Student: The target is peptidyl-tRNA hydrolase from Microsporidia, possibly one domain of it, and the binder is an antibody Fv.
Target sequence: MAFVQYILLRDDLNFSRGALVAQACHSSVCSIEKYRGHPDTIEYLRDLKSMAKIVLKIGEKDVKETESYLVAKGIDHTVWIESPENIPTCISLRPYSRDQIPEVVEYFRRFRLFA
Starting design, the first template: VH: DVQLQESGPSLVKPSQTLSLTCSVTGDSITNNYWSWIRKFPGNRLEYMGYVSDYGSTDYNPSLKSRISITRDTSKNQYYLDLNSVTTEDTATYYCANIKLDYWGQGTLVTVSA VL: DIVLTQSPATLSVTPGNSVSLSCRASQSILSSLHWYQQKSHESPRLLIKFAKILESGIPSRFSGSGSGTDFTLSINSVETEDFGMYFCQQNEKLPLTFGGGTKLEIK

Modelled complex:
Amino acid sequence: MAFVQYILLRDDLNFSRGALVAQACHSSVCSIEKYRGHPDTIEYLRDLKSMAKIVLKIGEKDVKETESYLVAKGIDHTVWIESPENIPTCISLRPYSRDQIPEVVEYFRRFRLFA
Amino acid sequence: DVQLQESGPSLVKPSQTLSLTCSVTGDSITNNYWSWIRKFPGNRLEYMGYVSDYGSTDYNPSLKSRISITRDTSKNQYYLDLNSVTTEDTATYYCANIKLDYWGQGTLVTVSA
Amino acid sequence: DIVLTQSPATLSVTPGNSVSLSCRASQSILSSLHWYQQKSHESPRLLIKFAKILESGIPSRFSGSGSGTDFTLSINSVETEDFGMYFCQQNEKLPLTFGGGTKLEIK
Repeated sequence: MAFVQYILLRDDLNFSRGALVAQACHSSVCSIEKYRGHPDTIEYLRDLKSMAKIVLKIGEKDVKETESYLVAKGIDHTVWIESPENIPTCISLRPYSRDQIPEVVEYFRRFRLFA
Repeated sequence: DVQLQESGPSLVKPSQTLSLTCSVTGDSITNNYWSWIRKFPGNRLEYMGYVSDYGSTDYNPSLKSRISITRDTSKNQYYLDLNSVTTEDTATYYCANIKLDYWGQGTLVTVSA
Repeated sequence: DIVLTQSPATLSVTPGNSVSLSCRASQSILSSLHWYQQKSHESPRLLIKFAKILESGIPSRFSGSGSGTDFTLSINSVETEDFGMYFCQQNEKLPLTFGGGTKLEIK
């Protein structure tokens, strides 16, 4: 199974490029650490040269809806709240195999790649 | 093991605020999303809402603006406040994680004049 | 809200016989349906998750089937400890909702 970490990063903030990259890093590390005991996370980290991530764009208006969707479906995730602004900047999942979450993969097609 | 225990008054008068505490042991409340569920006489179960691991909330629209779920991370507790209760709010109240695989024992709250 | 309708409301059975409990959703919830048991004076206990997956520690006489709108909990060879209330619960969308329950009682 190929494990991947989905990351939904705000694309509508007045942050520098470096500050945005830091948000994704914060969220990714928090999700990995929060779920470090999960078998999928352990397997994902077994090959450190192959830690696949998919980074998608998300806007302010979609953050609460997406969080609610993930909560309802029981999908393990972290929402990063940036200080001092006290706003959500990034949602990241723990590592999942895409085969485990086909409905979530389909739901995420509404977001474009962060390119 | 994660354990949840509800506490609070068993009798509340109409128009008052129902306030309950959930004490969580065996894990930090900052590691999960936590919910309140109630069971009415006649065995109907209702999801009331959650508080997230970072303090954000979501509430069942059926409760509108009457509900508040808060937490105190230093005490490892989260709380339910339900305003302006009526006899229709008589129920057994449970705390649970959002995935509903850990439940408290439940506490019966009667709303009566 | 997604409405879950359970039937029958009450099911009387002699221990050793098998039963099936029904849960129907008002719209497709795919496989996002879970089954709980609740005995008198106890909290709900998760039996089956995602329609078909047996929760750890639950006896193999319990099984679940279905997808979309029609779901079934089956108990093969009911034991005396199985009597109580059974609820289905959906997590396709918030608010989470529960069925009205089926009471399983001794005949």

Tutor: Every structure and every effect on binding here is a model's presumably reasonable guess, not a measurement.

Student: Counting straight along each chain, the first mutant pairs heavy-chain serine 56 to arginine with light-chain asparagine 91 to aspartate. What do the old residues do?

Tutor: Ser56, in CDR-H2, hydrogen-bonds target Lys64. Asn91, in CDR-L3, packs against target Ala72 and uses its side chain to hydrogen-bond that residue's backbone. The double mutant is predicted to weaken binding greatly, so the template stays as it is. The model can no longer place the antibody with confidence, leaving no reliable new contacts to read. One likely contributor is Arg56, which brings positive charge towards a lysine, but the two mutations are not separated.

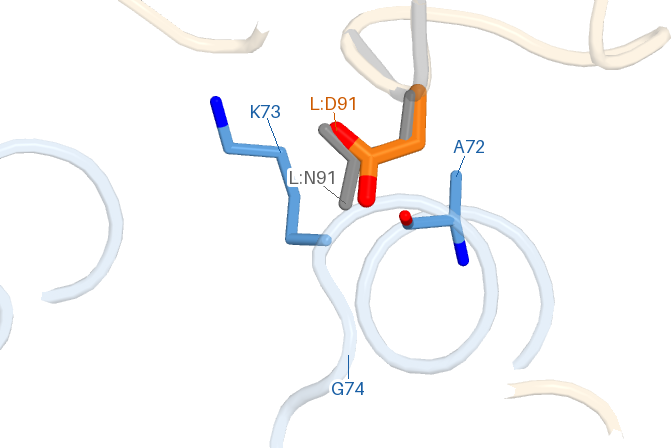
Light-chain asparagine 91 to aspartate, laid onto the earlier design's pose, with the old side chain gray, the new one orange and target Ala72, Lys73 and Gly74 blue. In every panel, a dashed line is a polar contact in that particular model; a bond that most other predictions lack is treated as absent in the text.

Student: Next come two heavy-chain mutations, tyrosine 33 to valine and aspartate 53 to leucine. Tyr33 is in CDR-H1, where it hydrogen-bonds target Glu67 and His77 and packs on Val71 and His77. Asp53, in CDR-H2, forms a salt bridge with target Lys34. How does the mutant do?

Tutor: It badly underperforms the template in silico and is dropped. Again the predicted complex is too uncertain to give new contacts. Neither valine nor leucine has a polar group in its side chain, so the hydrogen bonds and the salt bridge probably cannot be replaced. Which loss matters more is not shown.

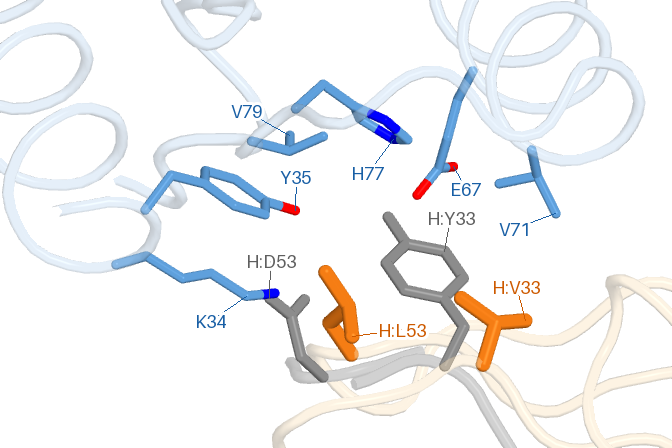
Heavy-chain tyrosine 33 to valine and aspartate 53 to leucine, with target Lys34, Tyr35, Glu67, Val71, His77 and Val79.

Student: What about heavy-chain tyrosine 50 to lysine together with light-chain leucine 94 to isoleucine?

Tutor: Tyr50, in CDR-H2, packs on target Val71, while Leu94, in CDR-L3, packs on target Ser68 and Ala72. Predicted binding is sharply reduced with both changed, and the template is kept. No trustworthy pose emerges. Lysine offers no aromatic ring to lay against Val71, which may be the larger problem, since leucine to isoleucine is a mild change. That remains a suspicion while the two are tested together.

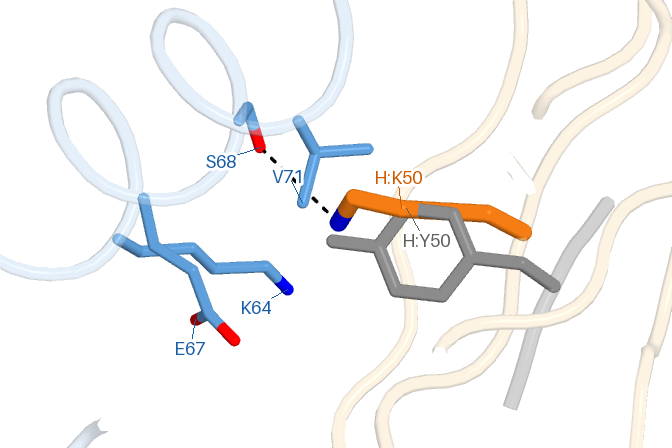
Heavy-chain tyrosine 50 to lysine, with target Lys64, Glu67, Ser68 and Val71.

Student: The next mutant has heavy-chain asparagine 31 to aspartate and aspartate 53 to asparagine. Asn31, in CDR-H1, makes only slight contact with target Lys34, and Asp53 holds that same lysine in a salt bridge. Does moving the acid work?

Tutor: In silico, it falls far below the template, which therefore carries on unchanged. The modelled placement is not reliable enough to say whether Asp31 reaches Lys34. Asn53 is close in size to aspartate but uncharged, so the lost salt bridge is a reasonable suspect. The mutation at position 31 could still share the blame.

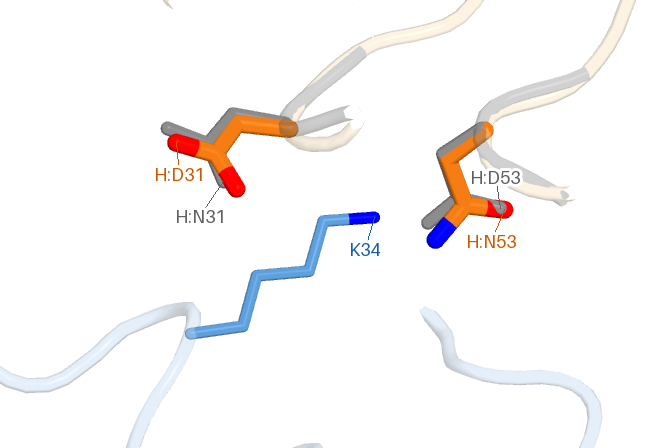
Heavy-chain asparagine 31 to aspartate and aspartate 53 to asparagine, laid onto the earlier design's pose, with target Lys34.

Student: Now a single mutation, heavy-chain isoleucine 98 to valine. Ile98 is in CDR-H3 and packs on target Val71. What does trimming it do?

Tutor: This mutant is predicted to strengthen binding, and Val98 enters the template. It still packs on Val71, so the kind of contact is the same. Perhaps the slightly smaller greasy side chain simply fits better there, though the contacts themselves do not show why.

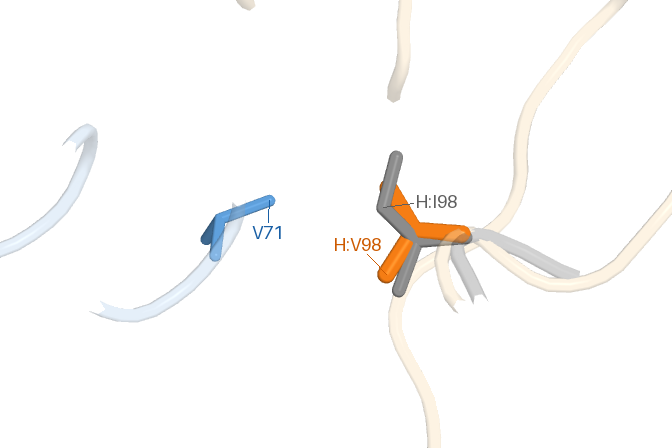
Heavy-chain isoleucine 98 to valine, with target Val71.

Student: Then heavy-chain valine 98 goes back to isoleucine, alongside lysine 99 to tyrosine. What does Lys99 contribute?

Tutor: Lys99, also in CDR-H3, packs on target Gly74 and forms a salt bridge with Asp76, both in a loop. Val98 packs on Val71, as before. The pair is predicted to weaken binding greatly, so Val98 and Lys99 both stay. The model loses its confident pose. Since Ile98 was already present in the starting design, which is placed confidently, most of the damage probably comes from Tyr99, whose uncharged side chain cannot keep the salt bridge with Asp76.

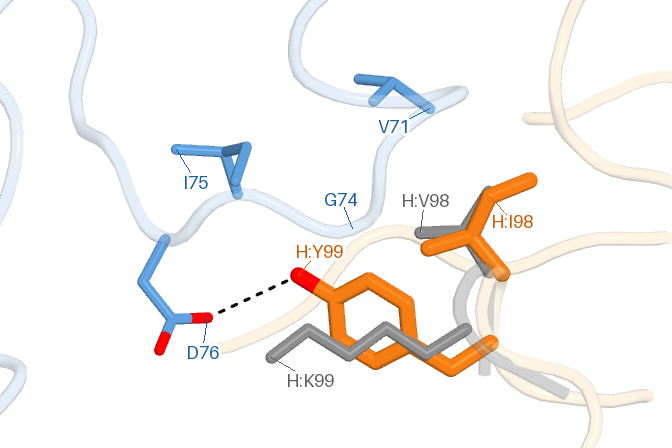
Heavy-chain valine 98 to isoleucine and lysine 99 to tyrosine, with target Val71, Gly74, Ile75 and Asp76.

Student: Moving to the light chain, the mutant combines leucine 30 to isoleucine with asparagine 91 to glycine. Leu30, in CDR-L1, packs on target Glu103. Asn91 still packs on Ala72 and hydrogen-bonds its backbone. Can the interface spare that side chain?

Tutor: Together, the two mutations outperform the template in silico, and both are carried forward. Ile30 keeps the packing on Glu103. Gly91 has no side chain to offer, but its backbone now hydrogen-bonds the backbone of target Lys73. That new bond may offset what asparagine gave up. The gain belongs to the pair, as neither mutation is tested alone.

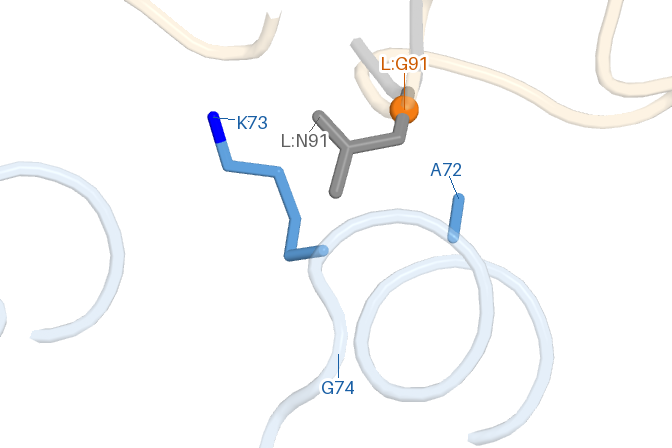
Light-chain asparagine 91 to glycine, with target Ala72, Lys73 and Gly74.

Student: Here is another pair across the chains: heavy-chain tyrosine 50 to valine and light-chain leucine 94 to valine. Tyr50 packs on Val71, and Leu94 on Ser68 and Ala72. Would smaller greasy residues do?

Tutor: Predicted binding is much reduced, and the template does not change. Once more there is no dependable pose from which to read contacts. Valine keeps the greasy character at both positions but gives up size, and at position 50 the aromatic ring as well. Missing bulk is a fair inference, without a verdict on which position matters more.

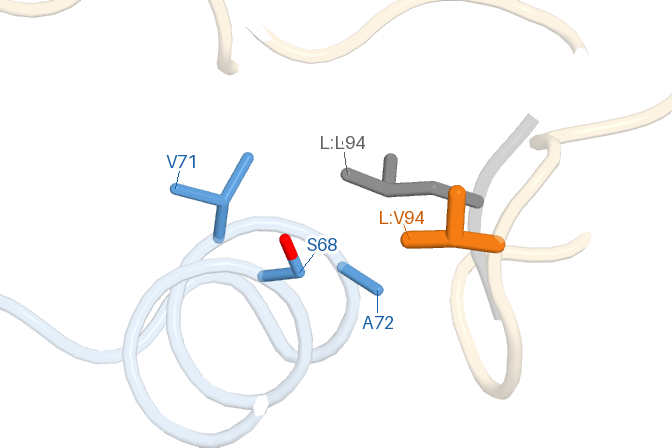
Light-chain leucine 94 to valine, with target Ser68, Val71 and Ala72.

Student: What happens with heavy-chain asparagine 32 to arginine, on its own?

Tutor: Asn32 lies in CDR-H1 but has no lasting contact with the target. Predicted binding is essentially unchanged, so the template keeps asparagine. Arg32 finds no stable partner either. Elsewhere, the backbone hydrogen bond from heavy-chain Thr57 to target Lys64 disappears, with no clear predicted cost. A side chain that does not engage the target would be expected to have little influence.

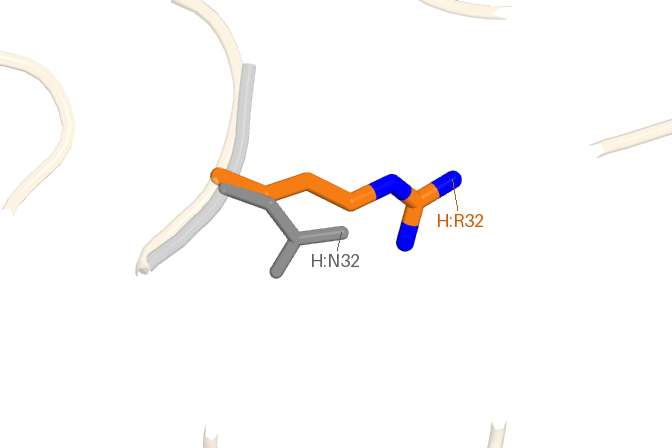
Heavy-chain asparagine 32 to arginine, with no target residue close enough to be drawn.

Student: The next mutant joins heavy-chain serine 56 to glycine and light-chain glutamate 92 to asparagine. Ser56 hydrogen-bonds target Lys64. Glu92, in CDR-L3, has a salt bridge with target Lys73 but also sits near Glu103, which carries the same charge. How does that balance out?

Tutor: The mutant is predicted to strengthen binding, and Gly56 and Asn92 both join the template. Gly56 makes no lasting contact, so the bond from Ser56 is given up. Asn92 hydrogen-bonds Lys73 in place of the salt bridge. Easing the repulsion between Glu92 and Glu103 could explain the improvement, but the pair does not show how much each mutation contributes.

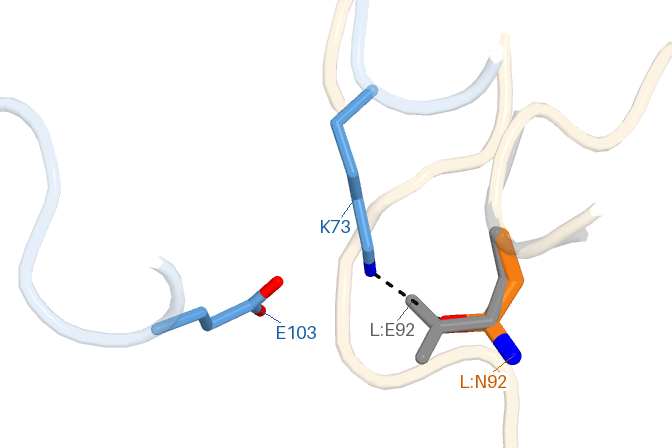
Light-chain glutamate 92 to asparagine, with target Lys73 and Glu103.

Student: Next, heavy-chain serine 52 becomes aspartate and light-chain glycine 91 becomes serine. Ser52, in CDR-H2, only grazes target Glu67, and Gly91 has its backbone bond to the backbone of Lys73. What follows?

Tutor: The mutant underperforms the template by a wide margin in silico, so Ser52 and Gly91 remain. No new contact can be read with confidence. Asp52 would put a negative charge near Glu67, a likely source of repulsion. Ser91 may also do harm, and this test cannot tell them apart.

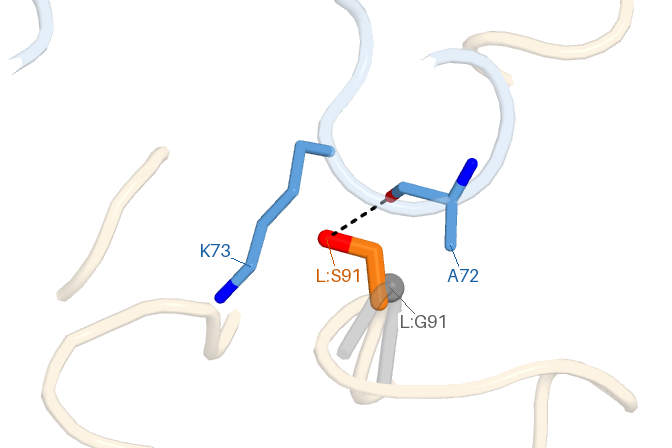
Light-chain glycine 91 to serine, with target Ala72 and Lys73.

Student: What about heavy-chain tyrosine 54 to serine alone?

Tutor: Tyr54, in CDR-H2, hydrogen-bonds target Glu67 and packs on Glu67, Val79 and Ile81. Cutting it down to serine is predicted to weaken binding, plainly though less drastically than the worst mutants, and Tyr54 stays. Ser54 retains only a faint touch on Ile81. The small side chain presumably cannot cover what the large aromatic one did, and this time the loss belongs to one mutation.

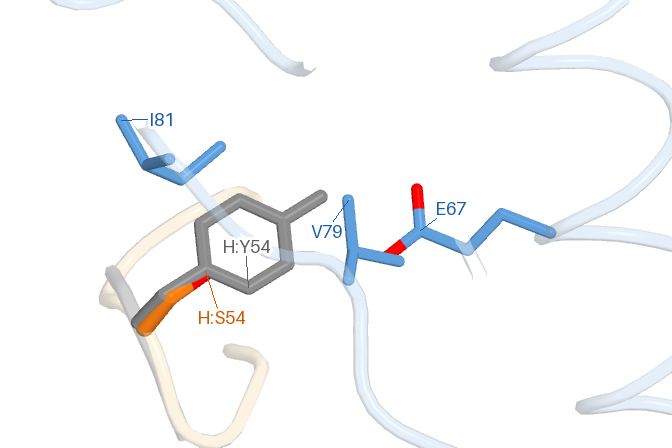
Heavy-chain tyrosine 54 to serine, with target Glu67, Val79 and Ile81.

Student: Now heavy-chain threonine 57 to asparagine is combined with light-chain isoleucine 30 to glutamine. Thr57 uses its backbone to hydrogen-bond Lys64, and Ile30 packs on Glu103. Does adding polar groups help?

Tutor: Predicted binding stays about level, so neither mutation is adopted. Asn57 keeps the same backbone bond, as a change of side chain can allow. Gln30 still packs on Glu103 and adds a hydrogen bond to target Lys73. That extra bond brings no visible net gain, and the contacts do not explain why.

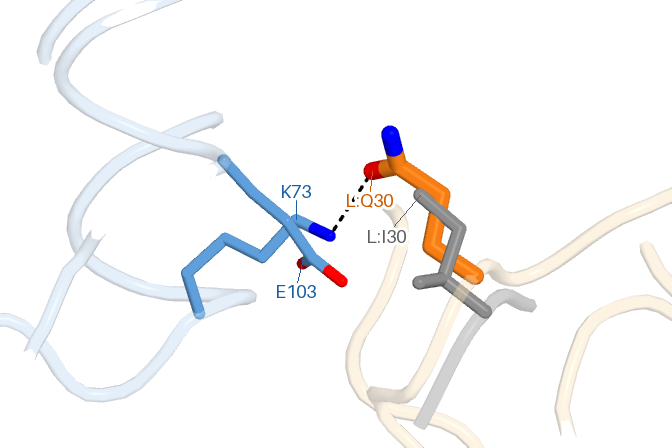
Light-chain isoleucine 30 to glutamine, with target Lys73 and Glu103.

Student: Heavy-chain tyrosine 50 returns, this time as a lone mutation to arginine. It still packs on target Val71. Can arginine take over?

Tutor: No: predicted binding is greatly reduced, and Tyr50 is retained. The model offers no confident arrangement for Arg50. With only one mutation present, the loss can be assigned to this position. Lysine, valine and arginine all lack an aromatic ring, so the ring's packing on Val71 is the likeliest thing missing.

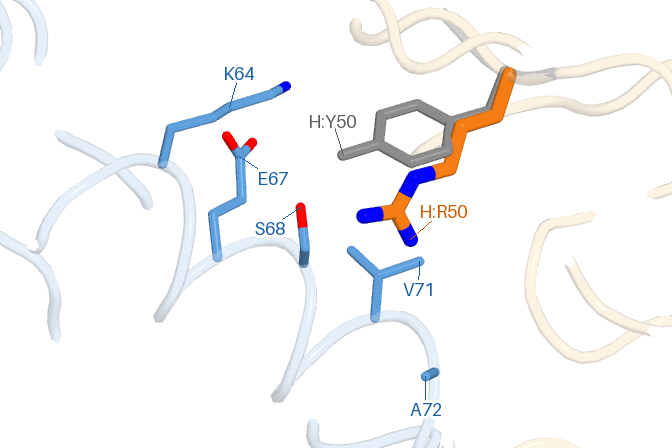
Heavy-chain tyrosine 50 to arginine, laid onto the earlier design's pose, with target Lys64, Glu67, Ser68, Val71 and Ala72.

Student: Next, heavy-chain valine 98 to glutamate comes with light-chain serine 32 to alanine. Val98 packs on Val71, and Ser32, in CDR-L1, hydrogen-bonds Lys73. What is the result?

Tutor: Binding is predicted to be far weaker, and the template keeps both old residues. Glu98 still packs on Val71, and heavy-chain Asp58 gains packing on Lys64. Ala32, however, only brushes Lys73, without the hydrogen bond. A charged group against greasy Val71 is a poor match and may add to the loss, but the two mutations are not separated.

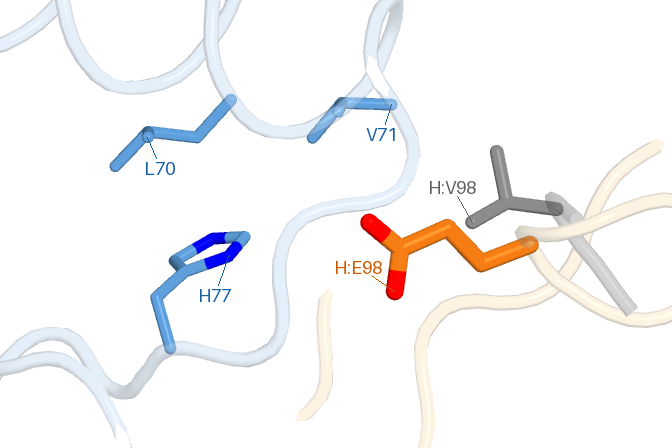
Heavy-chain valine 98 to glutamate, with target Leu70, Val71 and His77.

Student: And heavy-chain valine 98 to histidine with light-chain lysine 93 to tyrosine? Val98 packs on Val71, while Lys93, in CDR-L3, hardly meets Ala72.

Tutor: This mutant is also far behind the template in silico, and neither mutation is kept. Yet His98 still packs on Val71 and even hydrogen-bonds its backbone, while Tyr93 meets Ala72 as lightly as lysine did. The listed contacts therefore do not explain the drop. Histidine's polarity beside a greasy residue is one possible factor.

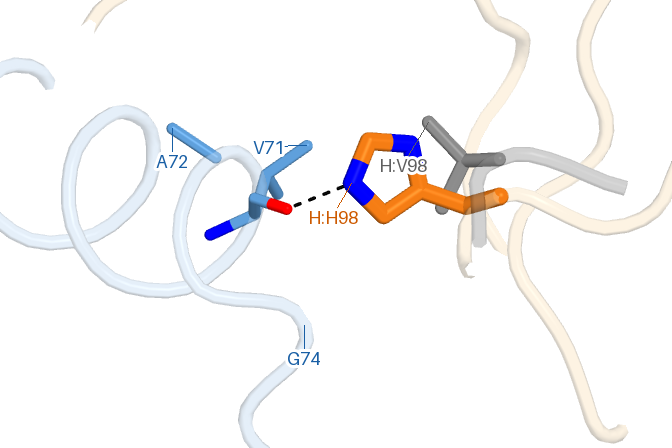
Heavy-chain valine 98 to histidine, with target Val71, Ala72 and Gly74.

Student: Next is a light-chain pair, serine 31 to threonine and asparagine 92 to aspartate. Ser31, in CDR-L1, barely meets Glu103, and Asn92 hydrogen-bonds Lys73. Does restoring an acid matter?

Tutor: Predicted binding is unchanged within the model's resolution, so Ser31 and Asn92 stay. Thr31 gains a hydrogen bond to Glu103, and Asp92 forms a salt bridge with Lys73. Any benefit from these may be offset by the negative charge returning to the neighborhood of Glu103, though that is only an inference.

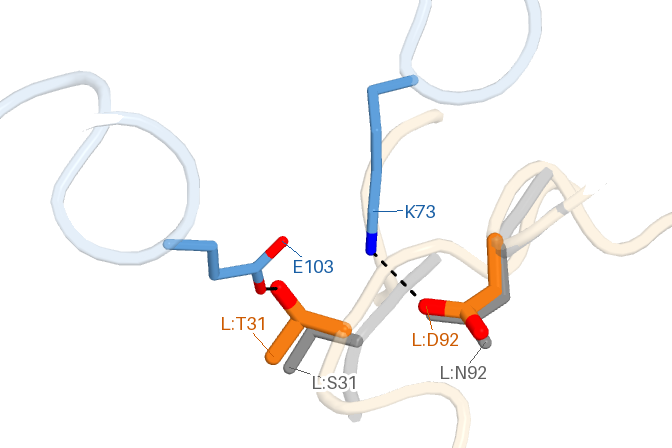
Light-chain serine 31 to threonine and asparagine 92 to aspartate, with target Lys73 and Glu103.

Student: Which design ends up as the overall best?

Tutor: It is the template with heavy-chain Gly56 and Val98 and light-chain Ile30, Gly91 and Asn92. It is predicted to bind far better than the starting design, with a confident modelled interface.
Final design: VH: DVQLQESGPSLVKPSQTLSLTCSVTGDSITNNYWSWIRKFPGNRLEYMGYVSDYGGTDYNPSLKSRISITRDTSKNQYYLDLNSVTTEDTATYYCANVKLDYWGQGTLVTVSA VL: DIVLTQSPATLSVTPGNSVSLSCRASQSIISSLHWYQQKSHESPRLLIKFAKILESGIPSRFSGSGSGTDFTLSINSVETEDFGMYFCQQGNKLPLTFGGGTKLEIK

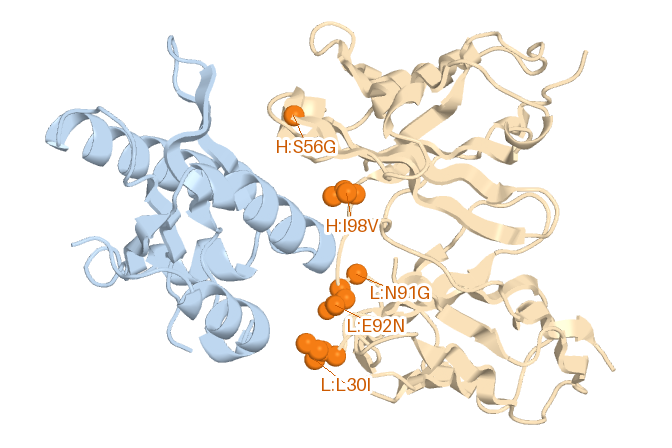
The whole final complex, with the target pale blue, the binder pale orange and the side chains that differ from the start shown as orange spheres.

Student: So what does this target want from a binder?

Tutor: The predictions favor a heavy chain that puts aromatic side chains on the patch around target Glu67, Val71 and His77. Tyr50 has the firmest support, because all three replacements fail, one of them alone. Tyr54 also earns its place in a single-mutation test. Tyr33 probably belongs with them, but it is only tested beside a change at Asp53.

Charge should match at the edges. An acid at heavy-chain 53 suits target Lys34, and both mutants lacking it collapse, though each carries a second mutation. A positive residue at heavy-chain 99 suits target Asp76. Between them, heavy-chain 98 favors a small greasy side chain against Val71: valine is predicted to beat isoleucine, while the glutamate and histidine mutants do badly, each with a partner mutation.

The light chain, near target Lys73 and Glu103, looks more forgiving in places. Position 30 accepts isoleucine or glutamine, and position 92 accepts asparagine or aspartate. Glycine at 91 works in a winning pair, while aspartate and serine there appear only in failing ones. Ser32 and Leu94 make useful-looking contacts, but neither is tested alone, and Leu94 is only changed alongside the sensitive Tyr50.

As for what to avoid, the predictions warn most clearly against losing the ring at heavy-chain 50. More tentatively, they speak against arginine at heavy-chain 56 near Lys64 and an acid at heavy-chain 52 near Glu67. They also caution against counting contacts alone: Ser56's hydrogen bond is given up in a better design, while His98 gains one in a much worse one.